User: The target is a glutaredoxin domain-containing protein from Bacillota: MLEVYIKEGCPYCEKQLEVFKRKNLEYKLYNVSVDPEALKRAREEYKADKVPVVVEDGAVKNIGFGGGG

The starting design is an antibody Fv: VH: EVKLDETGGGLVQPGRPMKLSCVASGFDFDEAYFNWVRQSPEKGLEWVAQINPEEELHETYYSDSVKGRFTISRDDSKSSVYLQMNNLRVEDMGIYYCTGFHGDKQYWGQGTSVTVSS VL: DVVMTQTPLSLPVSLGDQASISCRSSQSFSDFDDSNGLRWYLQKPGQSPKVLIYKVSNRASGVPDRFSGSGSGTDFTLKISRVEAEDLGVYFCSQHHNFRETFGGGTKLEIK

The predicted pose of the binder on its target:
């Protein structure tokens, strides 16, 4: 199961989502700007210091997009 | 040992094209991001373009000063990055560096000189 | 666009001095975890830039611990605790924002 963690106003996140749509990939979206549990998972469980965070089957696949985030 | 080796620079007249090449080795080319950065005495260091890895669909980004005139590309099978520069202007002259990002590490080539003069 | 302003333009020192270089951005970067892509580089004469510091304060591999980076918001500083001859050259900062990278104008560290 593909999951993506984003925040509001993040242009890197927008591009990540565009890539998922162009690849016709299904994913579950978590918005850390409005979801405290998602924010906690991203920071503490996945050790992310930026967004987007892509998780597949409970393992971090990538942090950031385009060399940023 | 990481190596980024730029070629293709030289003297060119305004309005003419030029193509730069960069061959990379010593890190995972397929996962890496690549950029061209140029340097001139008048403008200092100036980012030109970026190309993302295949996982990010080889997305490209350009500075406003070159958008529509320059095209960055990559051939992953040859571990190579290119910059096609069309309609060159005097303000495009400088040393062009190929840079690579893999993880938190950034690598720079030695640069290739582009002189735009009539 | 983000503008990165470096001060001073030139910094004359004696060997063994402490040196401090400032980089200020035109925009504050409000990130997920306050991290950002602020980098510091040293360019020695006839060479390409080399990364010294990434993510504001992390030293790149092989960079001596006399180099330290700090800052947040719009204000960032590179410090060299004891300048050595190999540290002379031009220092640049850079920031990555909205798919663009911008560089500071440079600070020349030179002997008095």
């Amino acid at each position: 199961m593909l999951e993506v963690y984003i925040k509001e106003g993040c242009p890197y996140c927008e591009k990540q989502l565009e890539v998922f749509k162009r690849k016709n990939l299904e994913y579950k979206l978590y918005n850390v700007s409005v979801d405290p549990e998602a924010l906690k998972r991203a920071r503490e469980e996945y050790k992310a210091d930026k967004v987007p965070v892509v998780v597949e089957d409970g393992a971090v696949k990538n942090i950031g997009f385009g060399g940023g985030g | 040992e990481v190596k980024l080796d730029e070629t293709g620079g030289g003297l060119v007249q305004p309005g003419r094209p030029m193509k730069l090449s960069c061959v990379a080795s010593g890190f995972d080319f397929d996962e890496a991001y690549f950029n061209w950065v140029r340097q001139s005495p008048e403008k200092g260091l100036e980012w030109v373009a970026q190309i993302n890895p295949e996982e990010e669909l080889h997305e490209t980004y350009y500075s406003d000063s070159v958008k529509g005139r320059f095209t960055i590309s990559r051939d992953d099978s040859k571990s190579s990055v290119y910059l096609q520069m069309n309609n060159l202007r005097v303000e495009d002259m400088g040393i062009y560096y190929c840079t690579g990002f893999h993880g938190d590490k950034q690598y720079w080539g030695q640069g290739t000189s582009v002189t735009v003069s009539s | 666009d983000v503008v990165m302003t470096q001060t001073p333009l030139s910094l004359p020192v004696s060997l063994g001095d402490q040196a401090s270089i400032s980089c200020r951005s035109s925009q504050s970067f409000s990130d997920f975890d306050d991290s950002n892509g602020l980098r510091w580089y040293l360019q020695k004469p006839g060479q390409s830039p080399k990364v010294l510091i990434y993510k504001v304060s992390n030293r790149a591999s092989g960079v001596p611990d006399r180099f330290s980076g700090s800052g947040s918001g719009t204000d960032f500083t590179l410090k060299i605790s004891r300048v050595e001859a190999e540290d002379l050259g031009v220092y640049f900062c850079s920031q990555h924002h909205n798919f663009r990278e911008t560089f500071g104008g440079g600070t020349k560290l030179e002997i008095k």

How does it sit?

Expert: All structures and outcomes here are model predictions, untested by experiment. Numbering runs sequentially along each chain.

Heavy-chain Tyr33, Gln50 and Glu56 meet the target's Phe65–Gly67 loop, while heavy-chain Glu55, Leu57 and Glu59 engage the target helix bearing Val19, Arg22 and Lys23. Light-chain His96, Asn98 and Phe99 surround target Tyr12. Light-chain Phe32 lies against target Leu39, Arg43 and the Ala48–Val51 loop, and light-chain Lys55 forms a salt bridge with target Asp49.

User: What happens with heavy-chain tyrosine 33 to glycine and glutamine 50 to tyrosine?

Expert: Tyr33 rests on target Gly66 and Gly67, and Gln50 hydrogen-bonds to the Gly66 backbone. The modelled interface deteriorates sharply, leaving no reliable pose. Removing one ring and adding another probably spoils the fit to this loop.

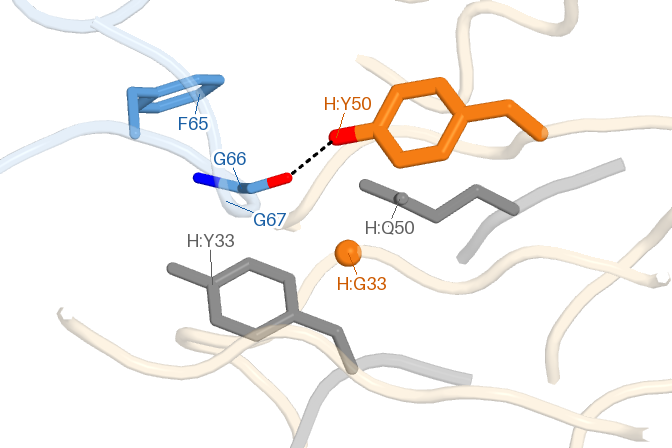
Heavy-chain tyrosine 33 to glycine and glutamine 50 to tyrosine, old side chains gray and new orange, with target Phe65–Gly67 in blue. Throughout, dashed lines are the polar contacts of just the one model drawn; the description keeps to bonds found in a majority of the models.

User: And light-chain histidine 96 to tyrosine with phenylalanine 99 to isoleucine?

Expert: Both original residues touch and hydrogen-bond to target Tyr12, and Phe99 also meets target Pro11, Lys15 and Phe65. This candidate underperforms in silico. Tyr96 turns to target Gly66–Gly68, while Ile99 trades Pro11 and Lys15 for Gly66. A looser hold around Tyr12 may be responsible.

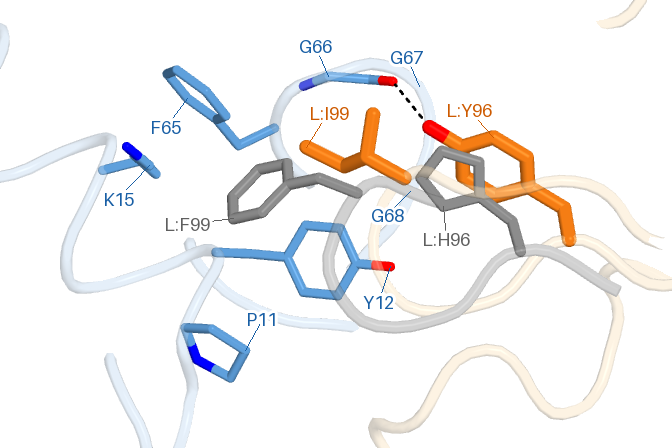
Light-chain histidine 96 to tyrosine and phenylalanine 99 to isoleucine, near target Tyr12 and Phe65–Gly68.

User: What about heavy-chain leucine 57 to valine, with light-chain aspartate 33 to glutamate and phenylalanine 99 to tryptophan?

Expert: Leu57 touches target Val19, Arg22 and Lys23, Asp33 has no stable partner, and Phe99 adjoins target Tyr12. The candidate is far less likely to bind, by the model, and cannot be placed confidently. Valine may reach too little or tryptophan crowd its site.

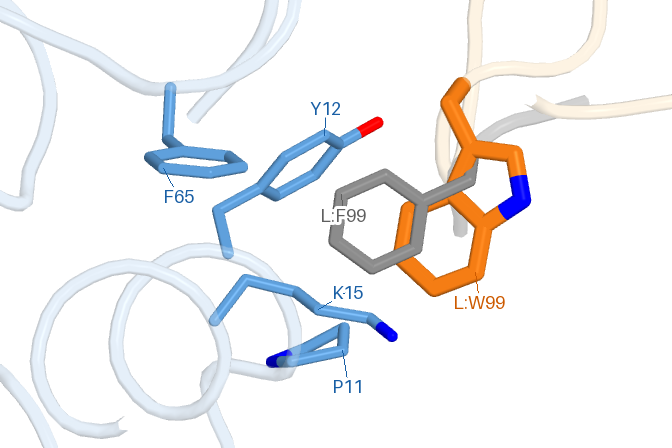
Light-chain phenylalanine 99 to tryptophan, near target Pro11, Tyr12, Lys15 and Phe65.

User: Light-chain aspartate 34 to glutamate, serine 35 to asparagine and asparagine 58 to glutamate?

Expert: None of the original residues consistently touches the target. Predicted affinity is about the same, and the replacements likewise find no partners. Elsewhere, heavy-chain Phe101 meets target Gly67 and heavy-chain Asp104 pairs with target Lys50, without evident benefit.

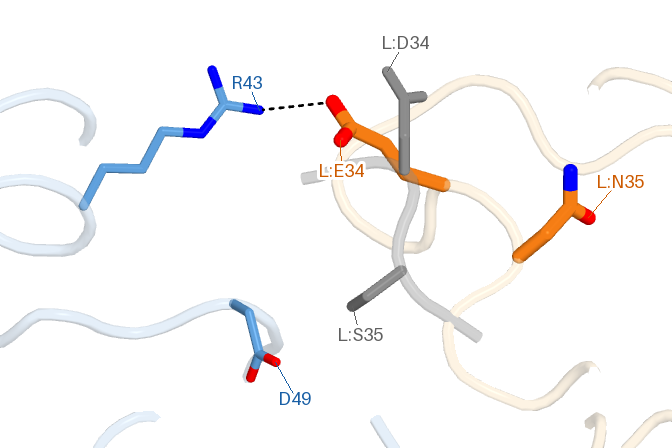
Light-chain aspartate 34 to glutamate and serine 35 to asparagine, near target Arg43 and Asp49.

User: How does light-chain phenylalanine 32 to leucine fare?

Expert: The ring contacts target Leu39, Arg43 and Ala48–Val51. The modelled interface holds level. Leucine keeps all of these except Leu39, suggesting that a smaller hydrophobic side chain suffices.

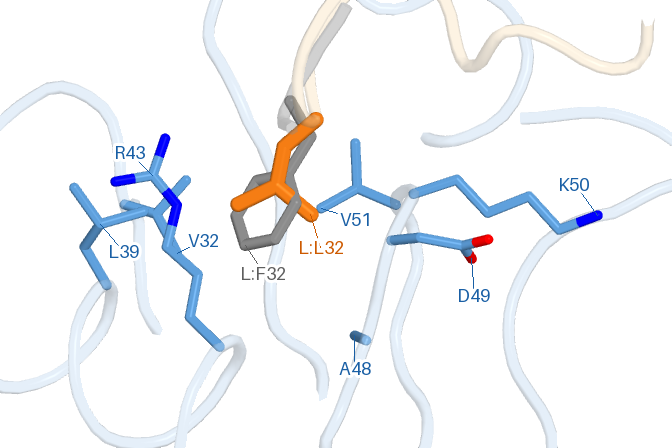
Light-chain phenylalanine 32 to leucine, among target Leu39, Arg43 and Ala48–Val51.

User: And light-chain histidine 97 to leucine?

Expert: His97 only grazes target Tyr12. There is no clear predicted gain or loss. Leucine is equally peripheral, so this side chain seems to matter little, although light-chain Asn98 loses contact with target Pro11.

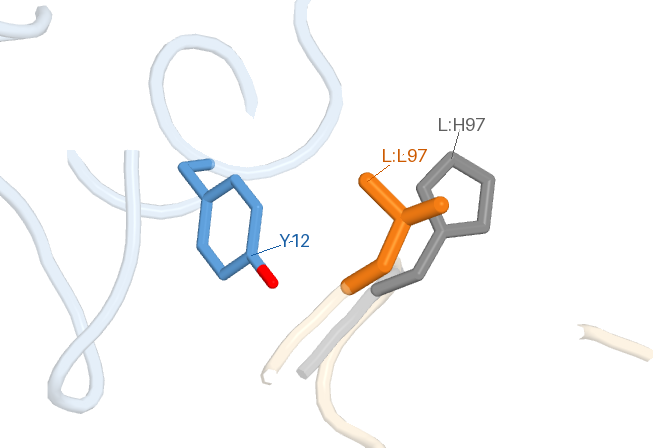
Light-chain histidine 97 to leucine, beside target Tyr12.

User: What of light-chain asparagine 98 to phenylalanine with phenylalanine 99 to aspartate?

Expert: Both original residues touch target Pro11 and bond through their backbones to target Tyr12. The predicted loss is large, with no dependable pose. Burying a charge where Phe99 meets target Tyr12 and Phe65 is plausibly costly, though the new ring could also interfere.

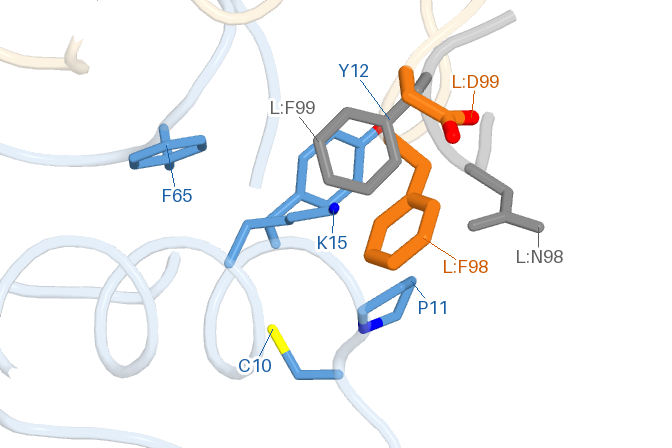
Light-chain asparagine 98 to phenylalanine and phenylalanine 99 to aspartate, overlaid on the earlier pose near target Pro11, Tyr12 and Phe65.

User: Light-chain aspartate 33 to lysine?

Expert: Asp33 has no lasting contact, and predicted affinity is essentially unchanged. Lysine reaches target Asp49 and heavy-chain Glu59 pairs with target Lys15, while light-chain Asn98 leaves target Pro11. These shifts may offset one another. The starting design remains the current lead.

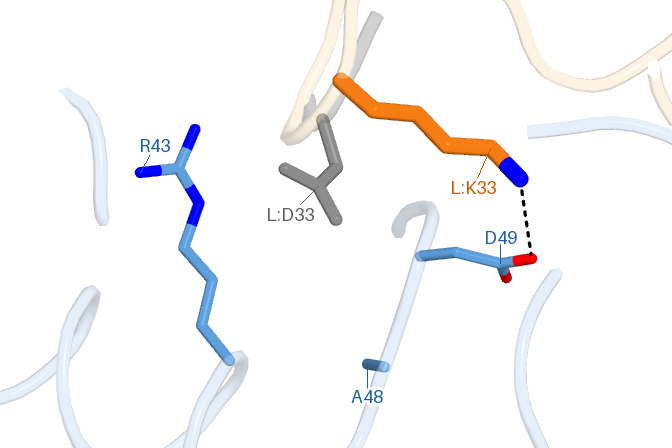
Light-chain aspartate 33 to lysine, near target Arg43, Ala48 and Asp49.

User: What about light-chain aspartate 31 to serine with phenylalanine 99 to leucine?

Expert: Asp31 brushes target Lys7, and Phe99 touches target Pro11, Tyr12, Lys15 and Phe65. The modelled interface improves, so both changes enter the current lead. The Ser31 backbone hydrogen-bonds to Lys7, while Leu99 keeps Tyr12 and Lys15 but gives up the others. Smaller residues may let the loops settle better, though neither change can be credited alone.

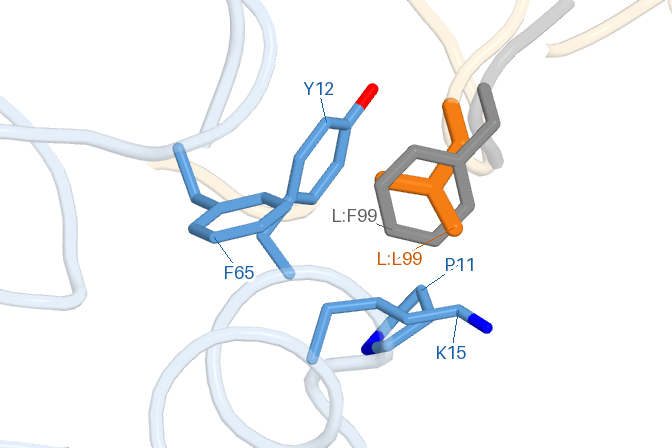
Light-chain phenylalanine 99 to leucine, near target Pro11, Tyr12, Lys15 and Phe65.

User: And light-chain phenylalanine 29 to valine, serine 30 to methionine and phenylalanine 32 to glycine?

Expert: Phe29 has no regular partner, the Ser30 backbone bonds to target Lys7, and Phe32 fills the site between target Leu39 and Val51. Predicted affinity is lower. None of the replacements holds a contact, the pose moves, and heavy-chain Glu55 loses target Lys23. Emptying the Phe32 site is a likely contributor.

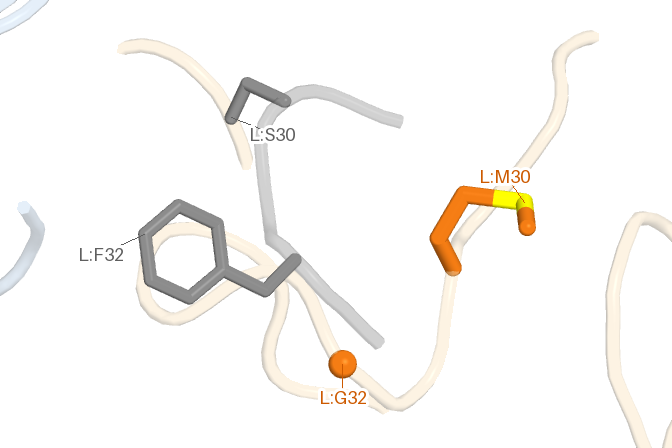
Light-chain phenylalanine 32 to glycine and serine 30 to methionine, with the old binder overlaid on the new pose.

User: Heavy-chain glutamate 56 to isoleucine and leucine 57 to isoleucine?

Expert: Glu56 lies against target Phe65 and bonds to the target's Gly66 backbone, while Leu57 rests on the helix around target Val19. The candidate underperforms badly in silico and has no convincing pose. Isoleucine's side chain cannot supply that hydrogen bond, and branching near the backbone may distort the loop.

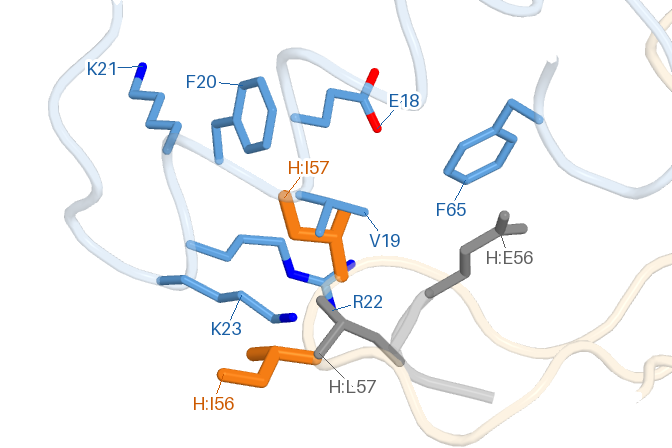
Heavy-chain glutamate 56 to isoleucine and leucine 57 to isoleucine, overlaid on the earlier pose near target Val19, Arg22, Lys23 and Phe65.

User: How about light-chain aspartate 33 to tyrosine?

Expert: In the current lead, Asp33 sits near target Asp49, another negative charge. The change brings a predicted loss. Tyr33 and light-chain Asp34 both engage target Lys7, while light-chain Phe32 loses target Ala42. These contacts do not clearly explain the decline.

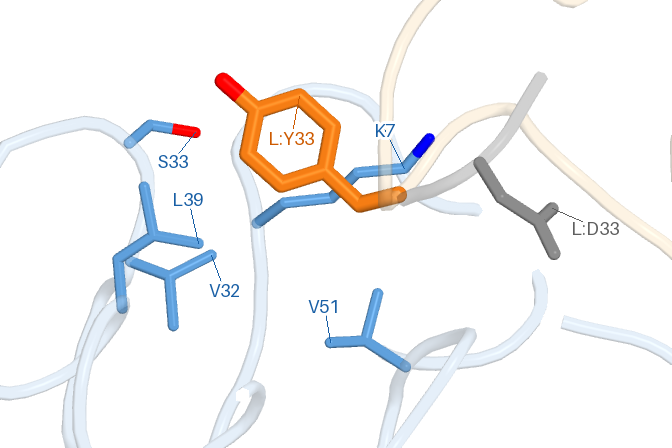
Light-chain aspartate 33 to tyrosine near target Lys7, with the old binder overlaid on the new pose.

User: And heavy-chain phenylalanine 101 to glutamine?

Expert: Phe101 rests against target Gly67. Predicted affinity is higher, and this candidate becomes the current lead. Glutamine keeps the contact and adds a hydrogen bond to the Gly67 backbone. Glycine leaves its backbone accessible, which probably suits an amide better than a nonpolar ring.

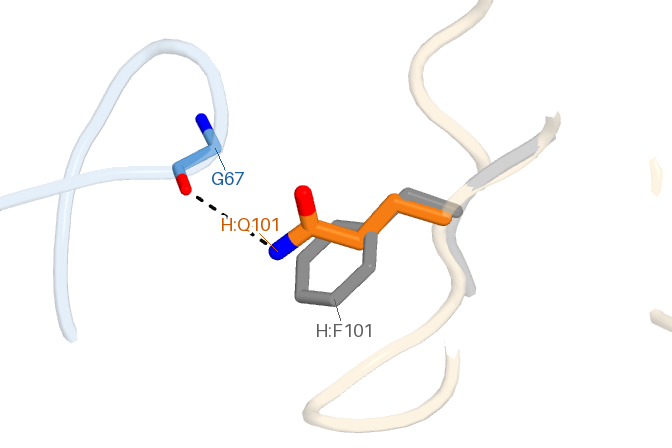
Heavy-chain phenylalanine 101 to glutamine, beside target Gly67.

User: What about heavy-chain aspartate 104 to lysine with light-chain phenylalanine 32 to tyrosine?

Expert: Asp104 forms a salt bridge with target Lys50, and Phe32 nestles among target Leu39, Arg43 and Ala48–Val51. The modelled interface deteriorates greatly. In a shifted pose, Lys104 pairs with target Asp49, Tyr32 moves to target Lys7, and light-chain His96 loses target Gly66 and Gly67. Either the reversed charge or a poorly accommodated hydroxyl could drive this.

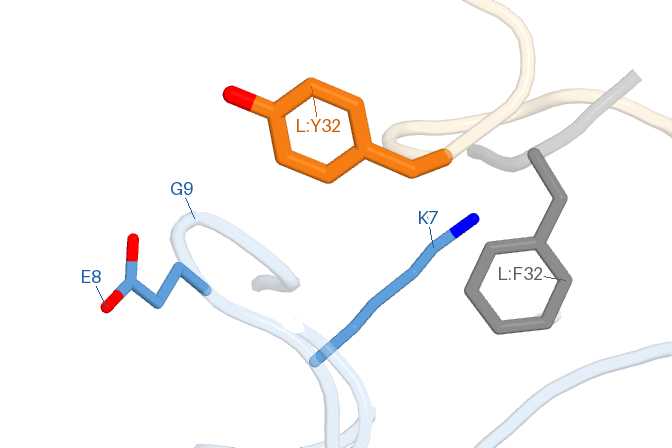
Light-chain phenylalanine 32 to tyrosine near target Lys7–Gly9, with the old binder overlaid on the new pose.

User: Heavy-chain tyrosine 33 to tryptophan, with light-chain phenylalanine 32 to leucine and serine 35 to asparagine?

Expert: Tyr33 covers target Gly66 and Gly67, Phe32 occupies its site beside target Ala48–Val51, and Ser35 lacks a stable partner. This candidate outperforms the current lead in silico and replaces it. Trp33 covers the same glycines, Leu32 bonds backbone to backbone with target Asp49, and Asn35 also hydrogen-bonds to Asp49. Light-chain Phe29 gains target Tyr12 and Gly69. Both light-chain changes appear in earlier neutral candidates, so the benefit may come from tryptophan's broader ring or from the combination in this newer background.

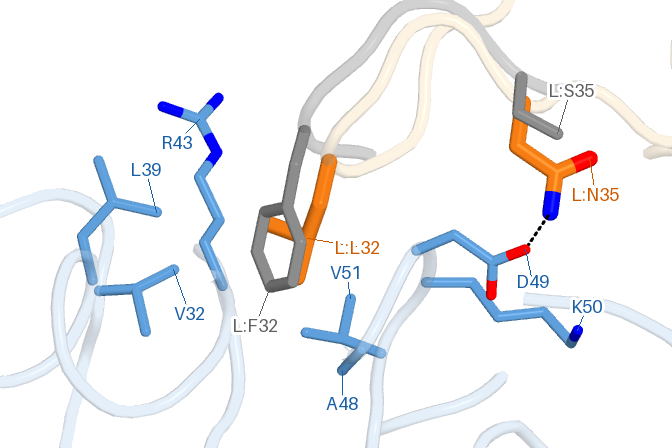
Light-chain phenylalanine 32 to leucine and serine 35 to asparagine, near target Arg43 and Ala48–Val51.

User: And light-chain serine 30 to glycine?

Expert: Ser30 bonds through its backbone to target Lys7. Predicted affinity hardly moves, so the change is not kept. Gly30 only skims the target and light-chain Phe29 loses its contacts, but light-chain Ser31 takes over the Lys7 bond, perhaps compensating.

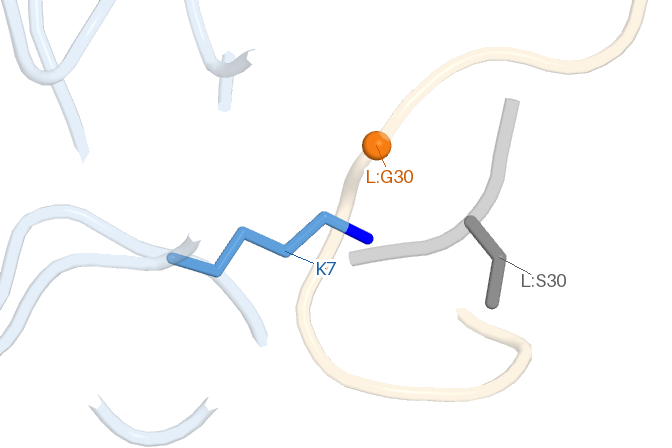
Light-chain serine 30 to glycine near target Lys7, with the old binder overlaid on the new pose.

User: How does heavy-chain glutamine 50 to phenylalanine fare?

Expert: Gln50 hydrogen-bonds to the backbone of target Gly66. By the model, the candidate is much less likely to bind, and no trustworthy pose emerges. A ring probably removes the bond and crowds the loop, which also fits the earlier candidate with tyrosine here.

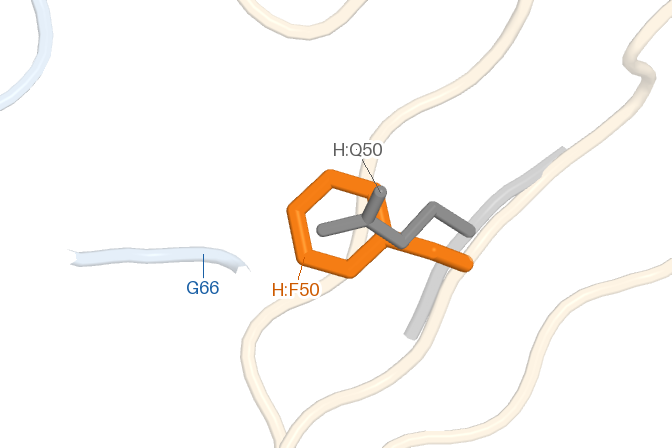
Heavy-chain glutamine 50 to phenylalanine, overlaid on the earlier pose beside target Gly66.

User: What about heavy-chain glutamate 56 to tryptophan, with light-chain asparagine 35 to tyrosine and leucine 99 to glutamine?

Expert: Glu56 engages target Phe65 and Gly66, Asn35 bonds to target Asp49, and Leu99 touches target Pro11, Tyr12 and Lys15. A large predicted loss follows, with no reliable placement. Bulky rings may disrupt the hydrogen bonds, and glutamine may suit leucine's site poorly, but the effects cannot be separated.

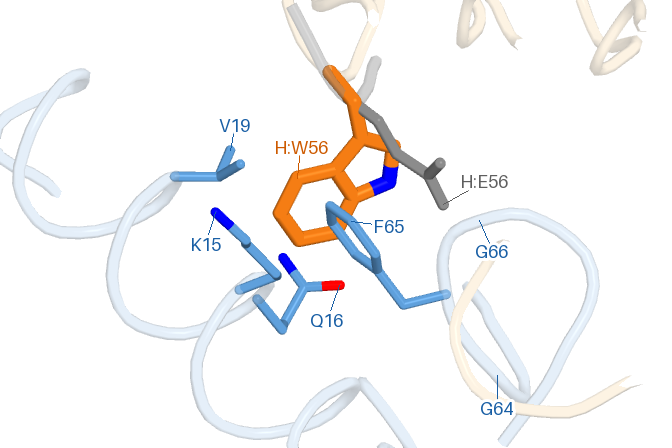
Heavy-chain glutamate 56 to tryptophan, overlaid on the earlier pose near target Val19, Phe65 and Gly66.

User: Which design is best overall, and what does this target want?

Expert: The best carries heavy-chain Trp33 and Gln101 with light-chain Ser31, Leu32, Asn35 and Leu99. Its modelled interface is confident and far better than the starting one: VH: EVKLDETGGGLVQPGRPMKLSCVASGFDFDEAWFNWVRQSPEKGLEWVAQINPEEELHETYYSDSVKGRFTISRDDSKSSVYLQMNNLRVEDMGIYYCTGQHGDKQYWGQGTSVTVSS VL: DVVMTQTPLSLPVSLGDQASISCRSSQSFSSLDDNNGLRWYLQKPGQSPKVLIYKVSNRASGVPDRFSGSGSGTDFTLKISRVEAEDLGVYFCSQHHNLRETFGGGTKLEIK

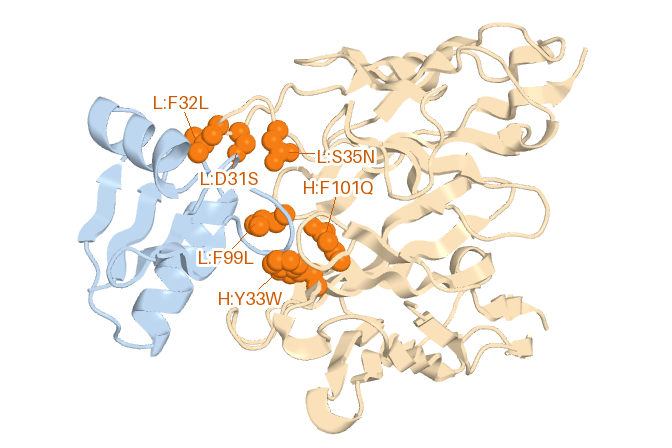
The final complex, with the target pale blue, the binder pale orange and side chains that differ from the start as orange spheres.

Along the target's glycine-rich loop, the predictions favor backbone hydrogen bonds from heavy-chain Gln50, Glu56 and Gln101, beside an aromatic ring at heavy-chain 33. The two glutamines have the clearest support, from single changes. The target helix spanning Val19–Lys23 appears suited to hydrophobic heavy-chain Leu57 flanked by glutamates.

Around target Tyr12, they favor light-chain His96, backbone bonds from light-chain 96–99, and a moderately sized hydrophobic residue such as leucine at 99. At target Ala48–Val51, they favor leucine or phenylalanine at light-chain 32, polar light-chain Ser31 and Asn35, and complementary charges: light-chain Lys55 for target Asp49 and heavy-chain Asp104 for target Lys50.

They argue against aromatic rings at heavy-chain 50 and tyrosine at light-chain 33. Less certainly, because the changes come in groups, they disfavor hydrophobic replacements at heavy-chain 56, lysine at heavy-chain 104, glycine or tyrosine at light-chain 32, and charged, polar or oversized residues at light-chain 99.